User: The target is a bacterial CoA-binding domain-containing protein: MTKQKKRESRMKHWQNPNDAELSELLRSAKTIAVVGCSPKPERTSHQITAFLLGRGYHVIPVHPKADMILGQKAYPSLTDIPESVDIVNVFLRPELTPPIAKTSVAIGAGALWLQQGIINEEAWHIATVGGQTCIMDLCIAVMQRTLLH

The starting binder is a nanobody: QVQLVESGGGLVQAGGSLRLSCAASGRTRYMFYMGWYRQAPGKQRELVAAINFFDITRYGDFVKGRFTISRGNAKNTVYLQMNSLSVEDTAVYYCAADESIDTSFDAFLRGRAGYWGQGTQVTVSS

Predicted structure:
């Protein structure tokens, strides 16, 4: 089986939470880790981080090398974060997301949120088996603005 | 297949106004960048206006405050309000959009877009 056919087969049950569930998640969350947050202001992951900060969330950038992004201390991995995380928002290529899902479950994060354009059946399976809400292929900033507005 | 559909073009007297609309049809993701380009006969296509998800806007230098881009309430809908039109504004106006999280706003402003509309003619008569 090709990688794509294997993904499609596993994801025949995949669906995102409905709007009411997403609204409750976004309203109740306080701390969001942004994995793949770029230090470059022109990048979408940077702009979405700035948006989330402006909406009142505590946002923790995760980046392999940067020490500080948007005035927030950045960490090289999710396991380095010294506090609880409600949402792990991921801006990495789909093939890089399963290890992040594993770590997100291991740290007890409330939800795994793969950004718009990012779908991975293995990551979804890992999160779901680990009891974690999983969102894929939705923009967290769009949903926050439209559902809580 | 995603298609951008423009409307609102037509003939208008100099000094007049037009409002262009663009909406994505088909199954689509959210468009992080949307905008308008124009091309007059014999000229290069040029940026008129662009807007990102966070409502940050950019305009071509020739706009000089006469045009306003905005997003509509419906998903992936953008408008261009054009006021104080002159003959030099006569062109085909194209909607452009991009959903990619990897595309920068600067790249979009230079004409790198994933989707383009068919264009709508705006003709300003003196």
């Amino acid at each position: 089986m090709t990688k794509q056919k294997k993904r499609e087969s596993r994801m025949k049950h995949w669906q995102n939470p409905n709007d009411a569930e997403l609204s409750e998640l976004l309203r109740s969350a306080k701390t969001i880790a942004v994995v793949g947050c770029s230090p470059k202001p022109e990048r979408t992951s940077h702009q979405i981080t700035a948006f989330l900060l402006g909406r009142g969330y505590h946002v923790i950038p995760v980046h392999p090398k940067a020490d500080m992004i948007l005035g927030q201390k950045a960490y090289p991995s999710l396991t380095d974060i010294p506090e609880s995380v409600d949402i792990v928002n991921v801006f990495l290529r789909p093939e890089l997301t399963p290890p992040i899902a594993k770590t997100s479950v291991a740290i007890g994060a409330g939800a795994l949120w793969l950004q718009q354009g990012i779908i991975n059946e293995e990551a979804w399976h890992i999160a779901t088996v680990g009891g974690q809400t999983c969102i894929m292929d939705l923009c967290i900033a769009v949903m926050q603005r439209t559902l809580l507005h | 297949q995603v298609q951008l559909v423009e409307s609102g073009g037509g003939l208008v007297q100099a000094g007049g106004s037009l409002r262009l609309s663009c909406a994505a049809s088909g199954r689509t993701r959210y468009m992080f960048y949307m905008g308008w380009y124009r091309q007059a006969p014999g000229k290069q296509r040029e940026l008129v206006a662009a807007i990102n998800f966070f409502d940050i806007t950019r305009y071509g230098d020739f706009v000089k405050g006469r045009f306003t881009i905005s997003r509509g309430n419906a998903k992936n809908t953008v408008y261009l309000q054009m006021n104080s039109l002159s003959v030099e504004d006569t062109a085909v106006y194209y909607c452009a959009a991009d959903e990619s999280i990897d595309t920068s706003f600067d790249a979009f402003l230079r004409g790198r877009a994933g989707y383009w509309g068919q264009g709508t003619q705006v003709t300003v008569s003196s």

Where do they meet?

Advisor: The nanobody's three CDR loops cover a site of helices and loops. The target offers a largely hydrophobic patch around I48, F51, C139, A141 and V142, along with polar T44, Q115 and Q116 and charged E42, D137 and R145. Numbering is sequential along each chain and follows no antibody scheme. The structures are computed rather than measured, so every effect on binding is a prediction.

User: Binder F32, in CDR1, rests against target T44, I48 and C139. Does F32H weaken or strengthen the grip?

Advisor: It weakens the predicted grip, so the start remains the incumbent, the best design so far. The variant yields no reliable pose to read contacts from. Histidine may be too polar for this patch.

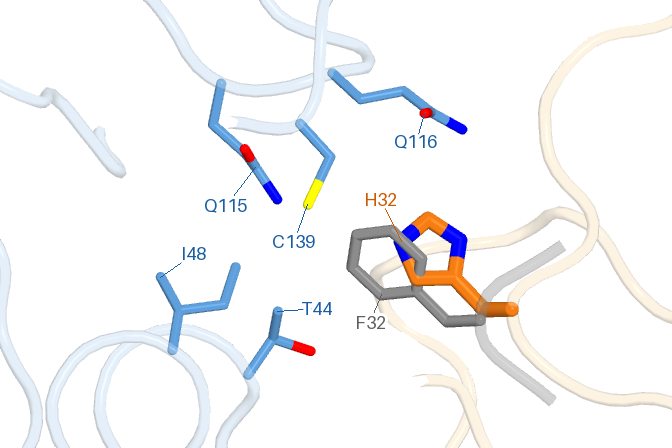
F32H near target T44, I48 and C139, with the old side chain gray, the new one orange and target residues blue. Dashes in these pictures mark polar contacts in a single prediction; only those that persist from model to model count as bonds in the text.

User: What does F32L, replacing that same ring, do to the strength of the complex?

Advisor: It is predicted to strengthen it, and F32L is carried forward. Leucine keeps only target C139, while binder F53 takes over target T44 and I48 and binder F54 reaches target A141. Target R145 loses a hydrogen bond from binder Y30 and packing from binder F53. A smaller hydrophobic residue probably lets CDR2 settle onto the patch.

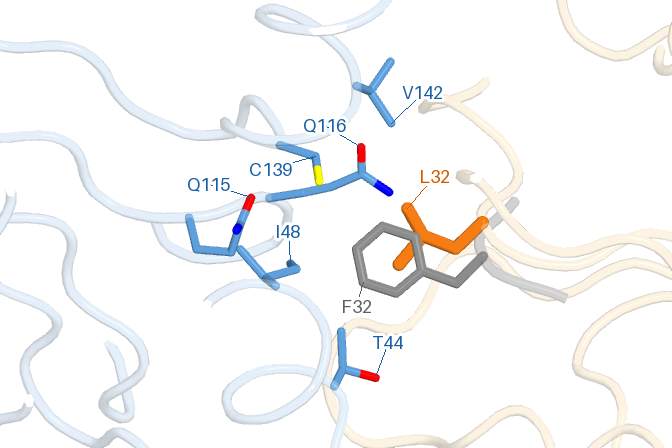
F32L beside target T44, I48 and C139.

User: Binder I101, in CDR3, touches target T44, F91 and Q115, and its backbone hydrogen-bonds to T44. Would I101P bind more weakly than the incumbent, or more strongly?

Advisor: Far more weakly, the prediction says. Its placement is uncertain, but proline lacks an amide hydrogen and restricts the backbone, so it may distort the loop.

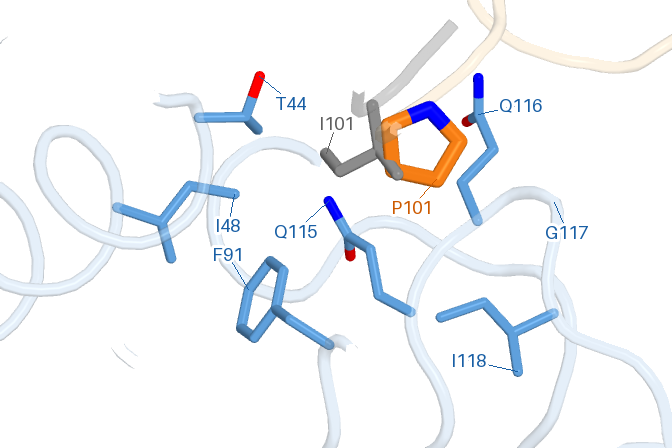
I101P with target T44, F91 and Q115.

User: Binder L32 lies against target C139. Does L32E loosen or tighten the grip?

Advisor: It loosens the modelled grip greatly. No dependable pose emerges, though burying a carboxylate beside a hydrophobic surface would be costly.

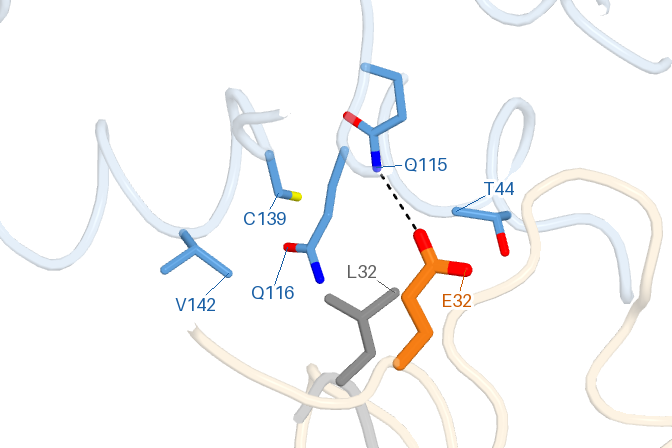
L32E near target Q116, C139 and V142.

User: Binder R29, in CDR1, lies along target Q116, G117 and D137, forming a salt bridge with D137. What does R29Q do to the complex?

Advisor: It is predicted to weaken it. Glutamine still touches target D137 and hydrogen-bonds to its side chain and backbone, but gives up the salt bridge and the other packing. Among other shifts, binder R27 pairs with D137 and binder I101 loses its bond to target T44. Arginine's charge and reach seem hard to replace.

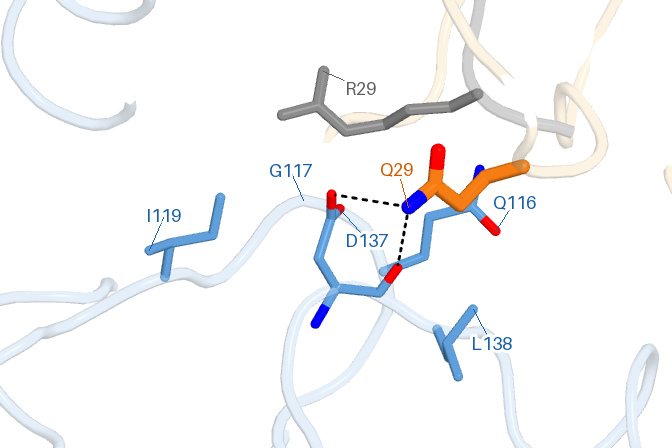
R29Q beside target Q116, G117 and D137.

User: Binder S104, in CDR3, only grazes target E42. Would S104G bind more weakly or more strongly?

Advisor: Probably neither: the predictions are roughly equal, and serine stays. Glycine just brushes target T44, suggesting that this position contributes little.

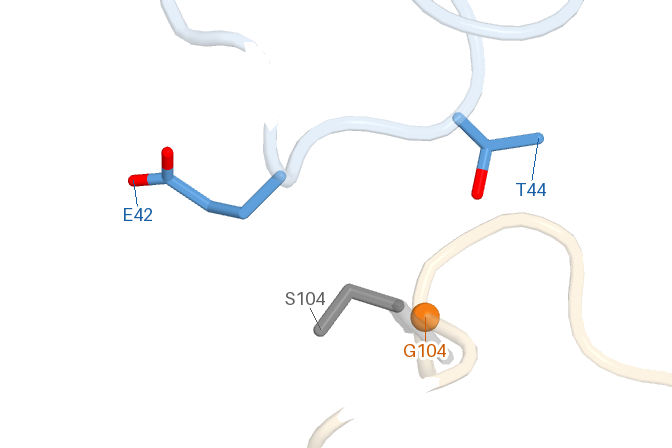
S104G with target E42 and T44.

User: Binder Y30, in CDR1, leans on target V142, and its backbone hydrogen-bonds to target Q116. Does Y30F weaken or strengthen the grip?

Advisor: Neither; the computed grip is essentially unchanged, and tyrosine stays. Phenylalanine preserves both contacts, so the hydroxyl appears dispensable in this incumbent.

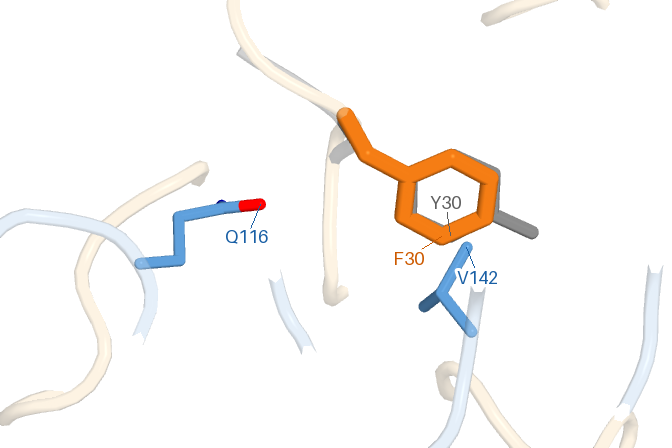
Y30F beside target Q116 and V142.

User: Binder F54, in CDR2, contacts target Q47, I48, F51 and A141. What does F54L do to the strength of the complex?

Advisor: It strengthens the modelled complex, and F54L joins F32L in the incumbent. Leucine touches only target F51, so the contacts do not explain the gain. Perhaps the ring is too bulky to sit comfortably here.

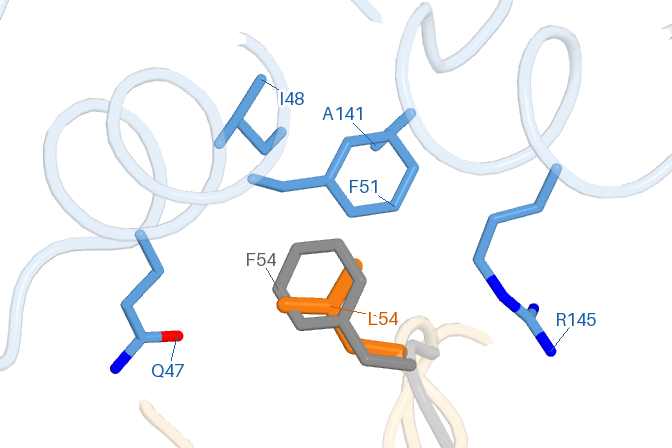
F54L among target Q47, I48, F51 and A141.

User: Returning to binder L32, against target C139, would L32K bind more weakly or more strongly than this incumbent?

Advisor: Much more weakly, by the prediction, and without a trustworthy pose. Since both charges fare badly, the likely problem is putting any charge into nonpolar surroundings.

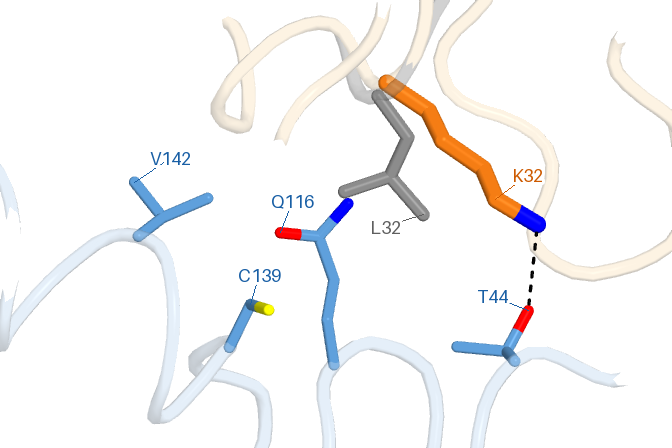
L32K near target T44, C139 and V142.

User: Binder I101 still meets target T44, F91 and Q115. Does I101L loosen or tighten the grip?

Advisor: The expected grip is about the same, so isoleucine stays. Leucine keeps its packing against target T44 and Q115 but loses F91 and the backbone bond to T44. Neither lost contact seems essential, so the missing bond alone is unlikely to explain the proline trial.

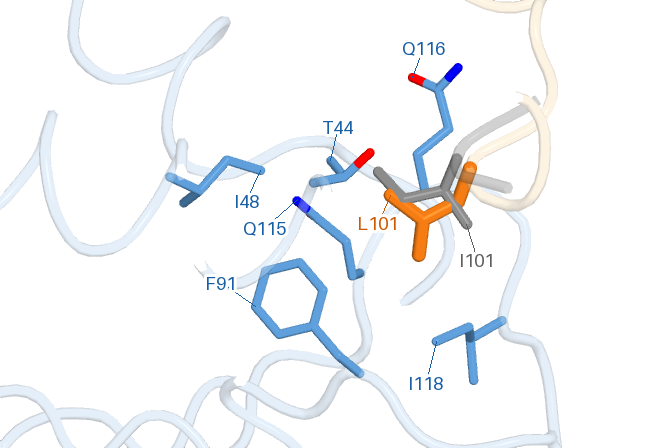
I101L with target T44, F91 and Q115.

User: What does L32T do to the complex, replacing the binder leucine that meets target C139?

Advisor: It is predicted to weaken it sharply. Threonine leaves C139 and only skims target Q116. Binder F53 trades target A141 for C139 and V142, binder L54 gains target Q47, and binder I101 loses target F91. Threonine is probably too short and polar to stand in for leucine.

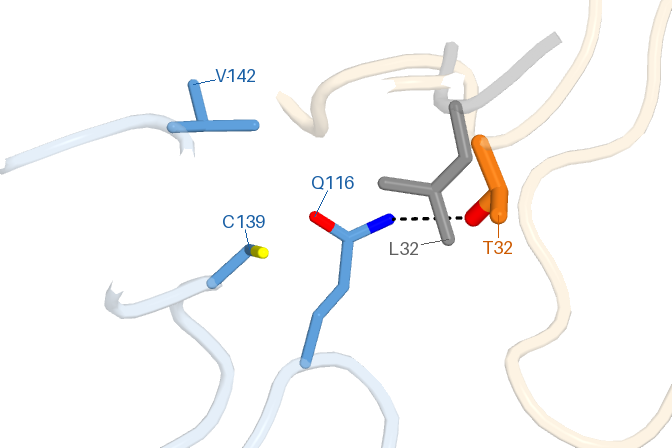
L32T near target Q116, C139 and V142.

User: Binder L54 rests on target F51. Would L54E bind more weakly or more strongly?

Advisor: Probably neither; it is computed to be about level, and leucine stays. Glutamate also rests on F51, while binder F53 swaps target T44 for Q47 and binder I101 loses its backbone bond to T44. Position 54 may be exposed enough to keep a charge in water.

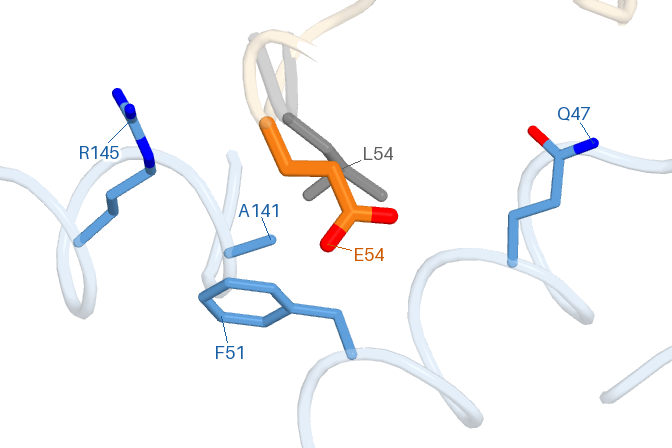
L54E beside target Q47 and F51.

User: Does I101Y weaken or strengthen the grip, given the binder isoleucine's contacts with target T44, F91 and Q115?

Advisor: It weakens the predicted grip. Tyrosine leaves T44 and lies against target F91, Q115, G117 and I118. Binder D102, T103 and D106 gain contacts with target R43, T44 and E42, respectively. The large ring may push CDR3 into a less favorable arrangement despite those additions.

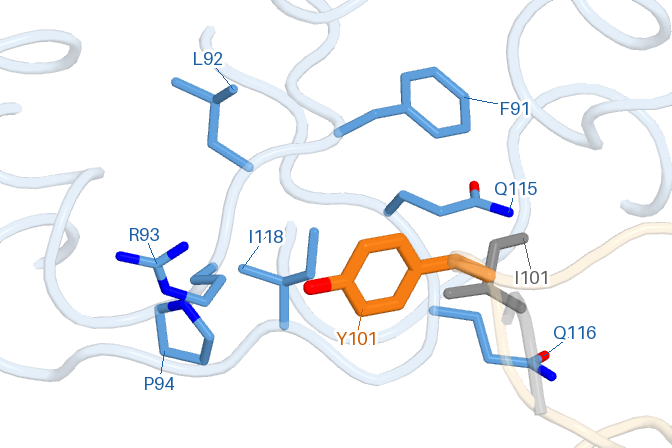
I101Y with target F91, Q115 and I118.

User: Binder D55, in CDR2, forms a salt bridge with target R145. What does D55L do to the strength of the complex?

Advisor: It is expected to strengthen it, and the incumbent becomes F32L/F54L/D55L. Leucine lies against R145, and binder F53 gains target C139 and V142. An exposed salt bridge can be worth little, and packing along arginine's long side chain may be the better trade.

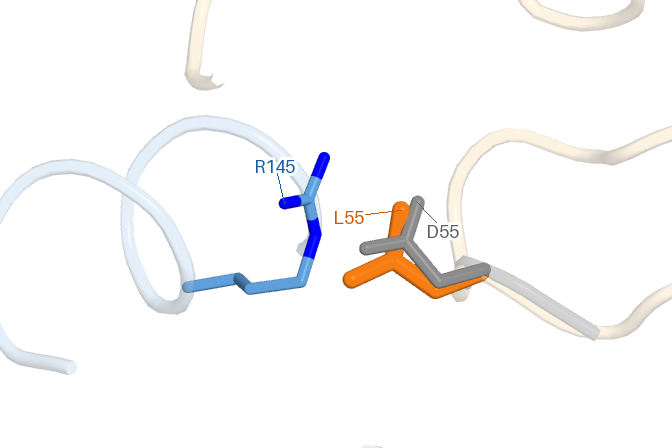
D55L beside target R145.

User: In this incumbent, binder Y30 touches target V142 and hydrogen-bonds to target R145 and, through its backbone, Q116. Would Y30R bind more weakly or more strongly?

Advisor: Far more weakly, according to the prediction. There is no reliable pose, but the tolerance of phenylalanine suggests that the ring matters. Arginine might also repel target R145.

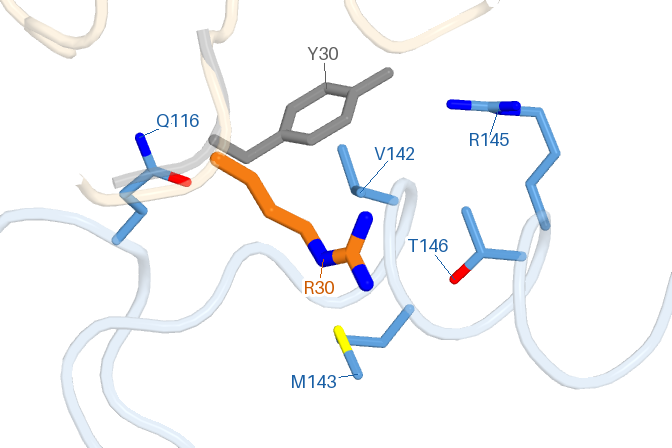
Y30R near target Q116, V142 and R145.

User: Binder R29 still touches target Q116 and G117 and pairs with D137. Does R29Q loosen or tighten the grip of the present incumbent?

Advisor: It loosens the computed grip greatly, a larger setback than in its earlier trial. Glutamine touches target Q116 and hydrogen-bonds to D137, which again seems a poor substitute for the salt bridge. Binder R27 gains no replacement bridge this time, possibly explaining the steeper loss.

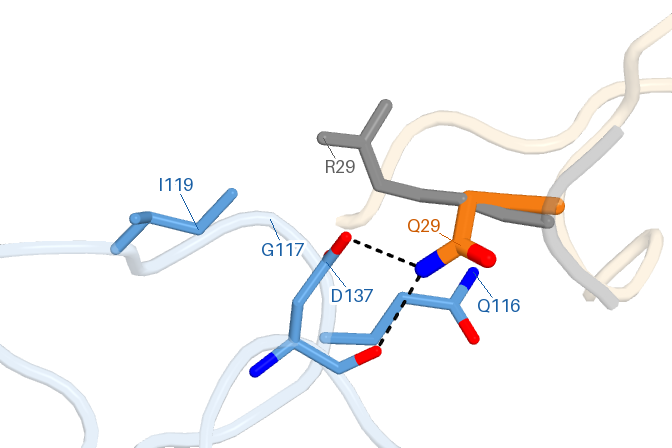
R29Q with target Q116, G117 and D137.

User: Binder L55 lies against target R145. What does L55K do to the complex?

Advisor: It weakens the modelled complex, so leucine stays. Lysine puts a positive charge close to R145, and binder F53 loses target C139. Repulsion is the likely cause.

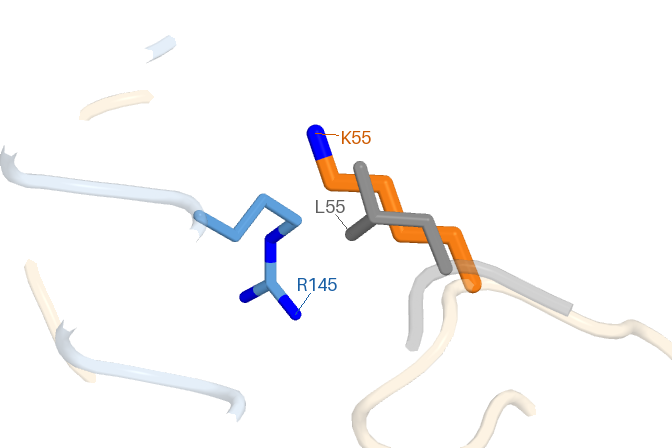
L55K beside target R145.

User: Which design ranks highest overall?

Advisor: F32L/F54L/D55L, with this sequence: QVQLVESGGGLVQAGGSLRLSCAASGRTRYMLYMGWYRQAPGKQRELVAAINFLLITRYGDFVKGRFTISRGNAKNTVYLQMNSLSVEDTAVYYCAADESIDTSFDAFLRGRAGYWGQGTQVTVSS

It is predicted to bind far better than the start, with moderate confidence in the modelled interface. Binder L32 now rests on target Q116, and binder A74, in the framework, touches target T146.

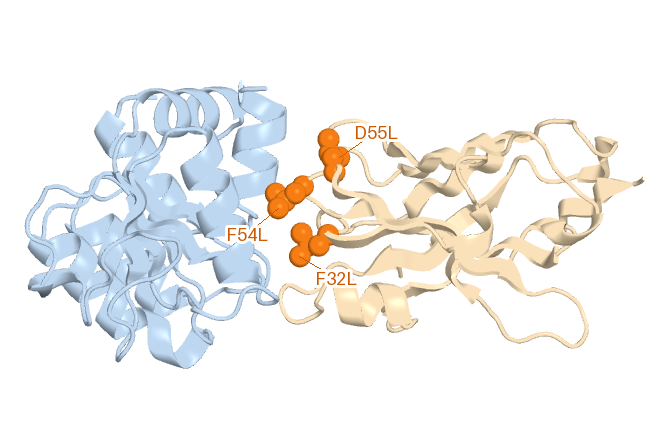
The whole final complex, with the target pale blue, the binder pale orange and the F32L/F54L/D55L side chains as orange spheres.

User: What does this target want from a binder?

Advisor: In CDR1, the predictions favor arginine at 29 to pair with target D137, an aromatic ring at 30 against target V142, and leucine at 32. That leucine appears to leave room for binder F53, which is never varied but spreads across target T44, I48, C139, A141 and V142. In CDR2 they favor leucine at 55 against target R145, and leucine or glutamate over phenylalanine at 54, beside target F51. In CDR3, isoleucine or leucine at 101 suits target T44 and Q115, while 104 does as well with glycine as with serine.

The predictions disfavor polar or charged residues at binder position 32, glutamine at 29, positive charge at 30 or 55 near target R145, and proline or a bulky tyrosine at 101.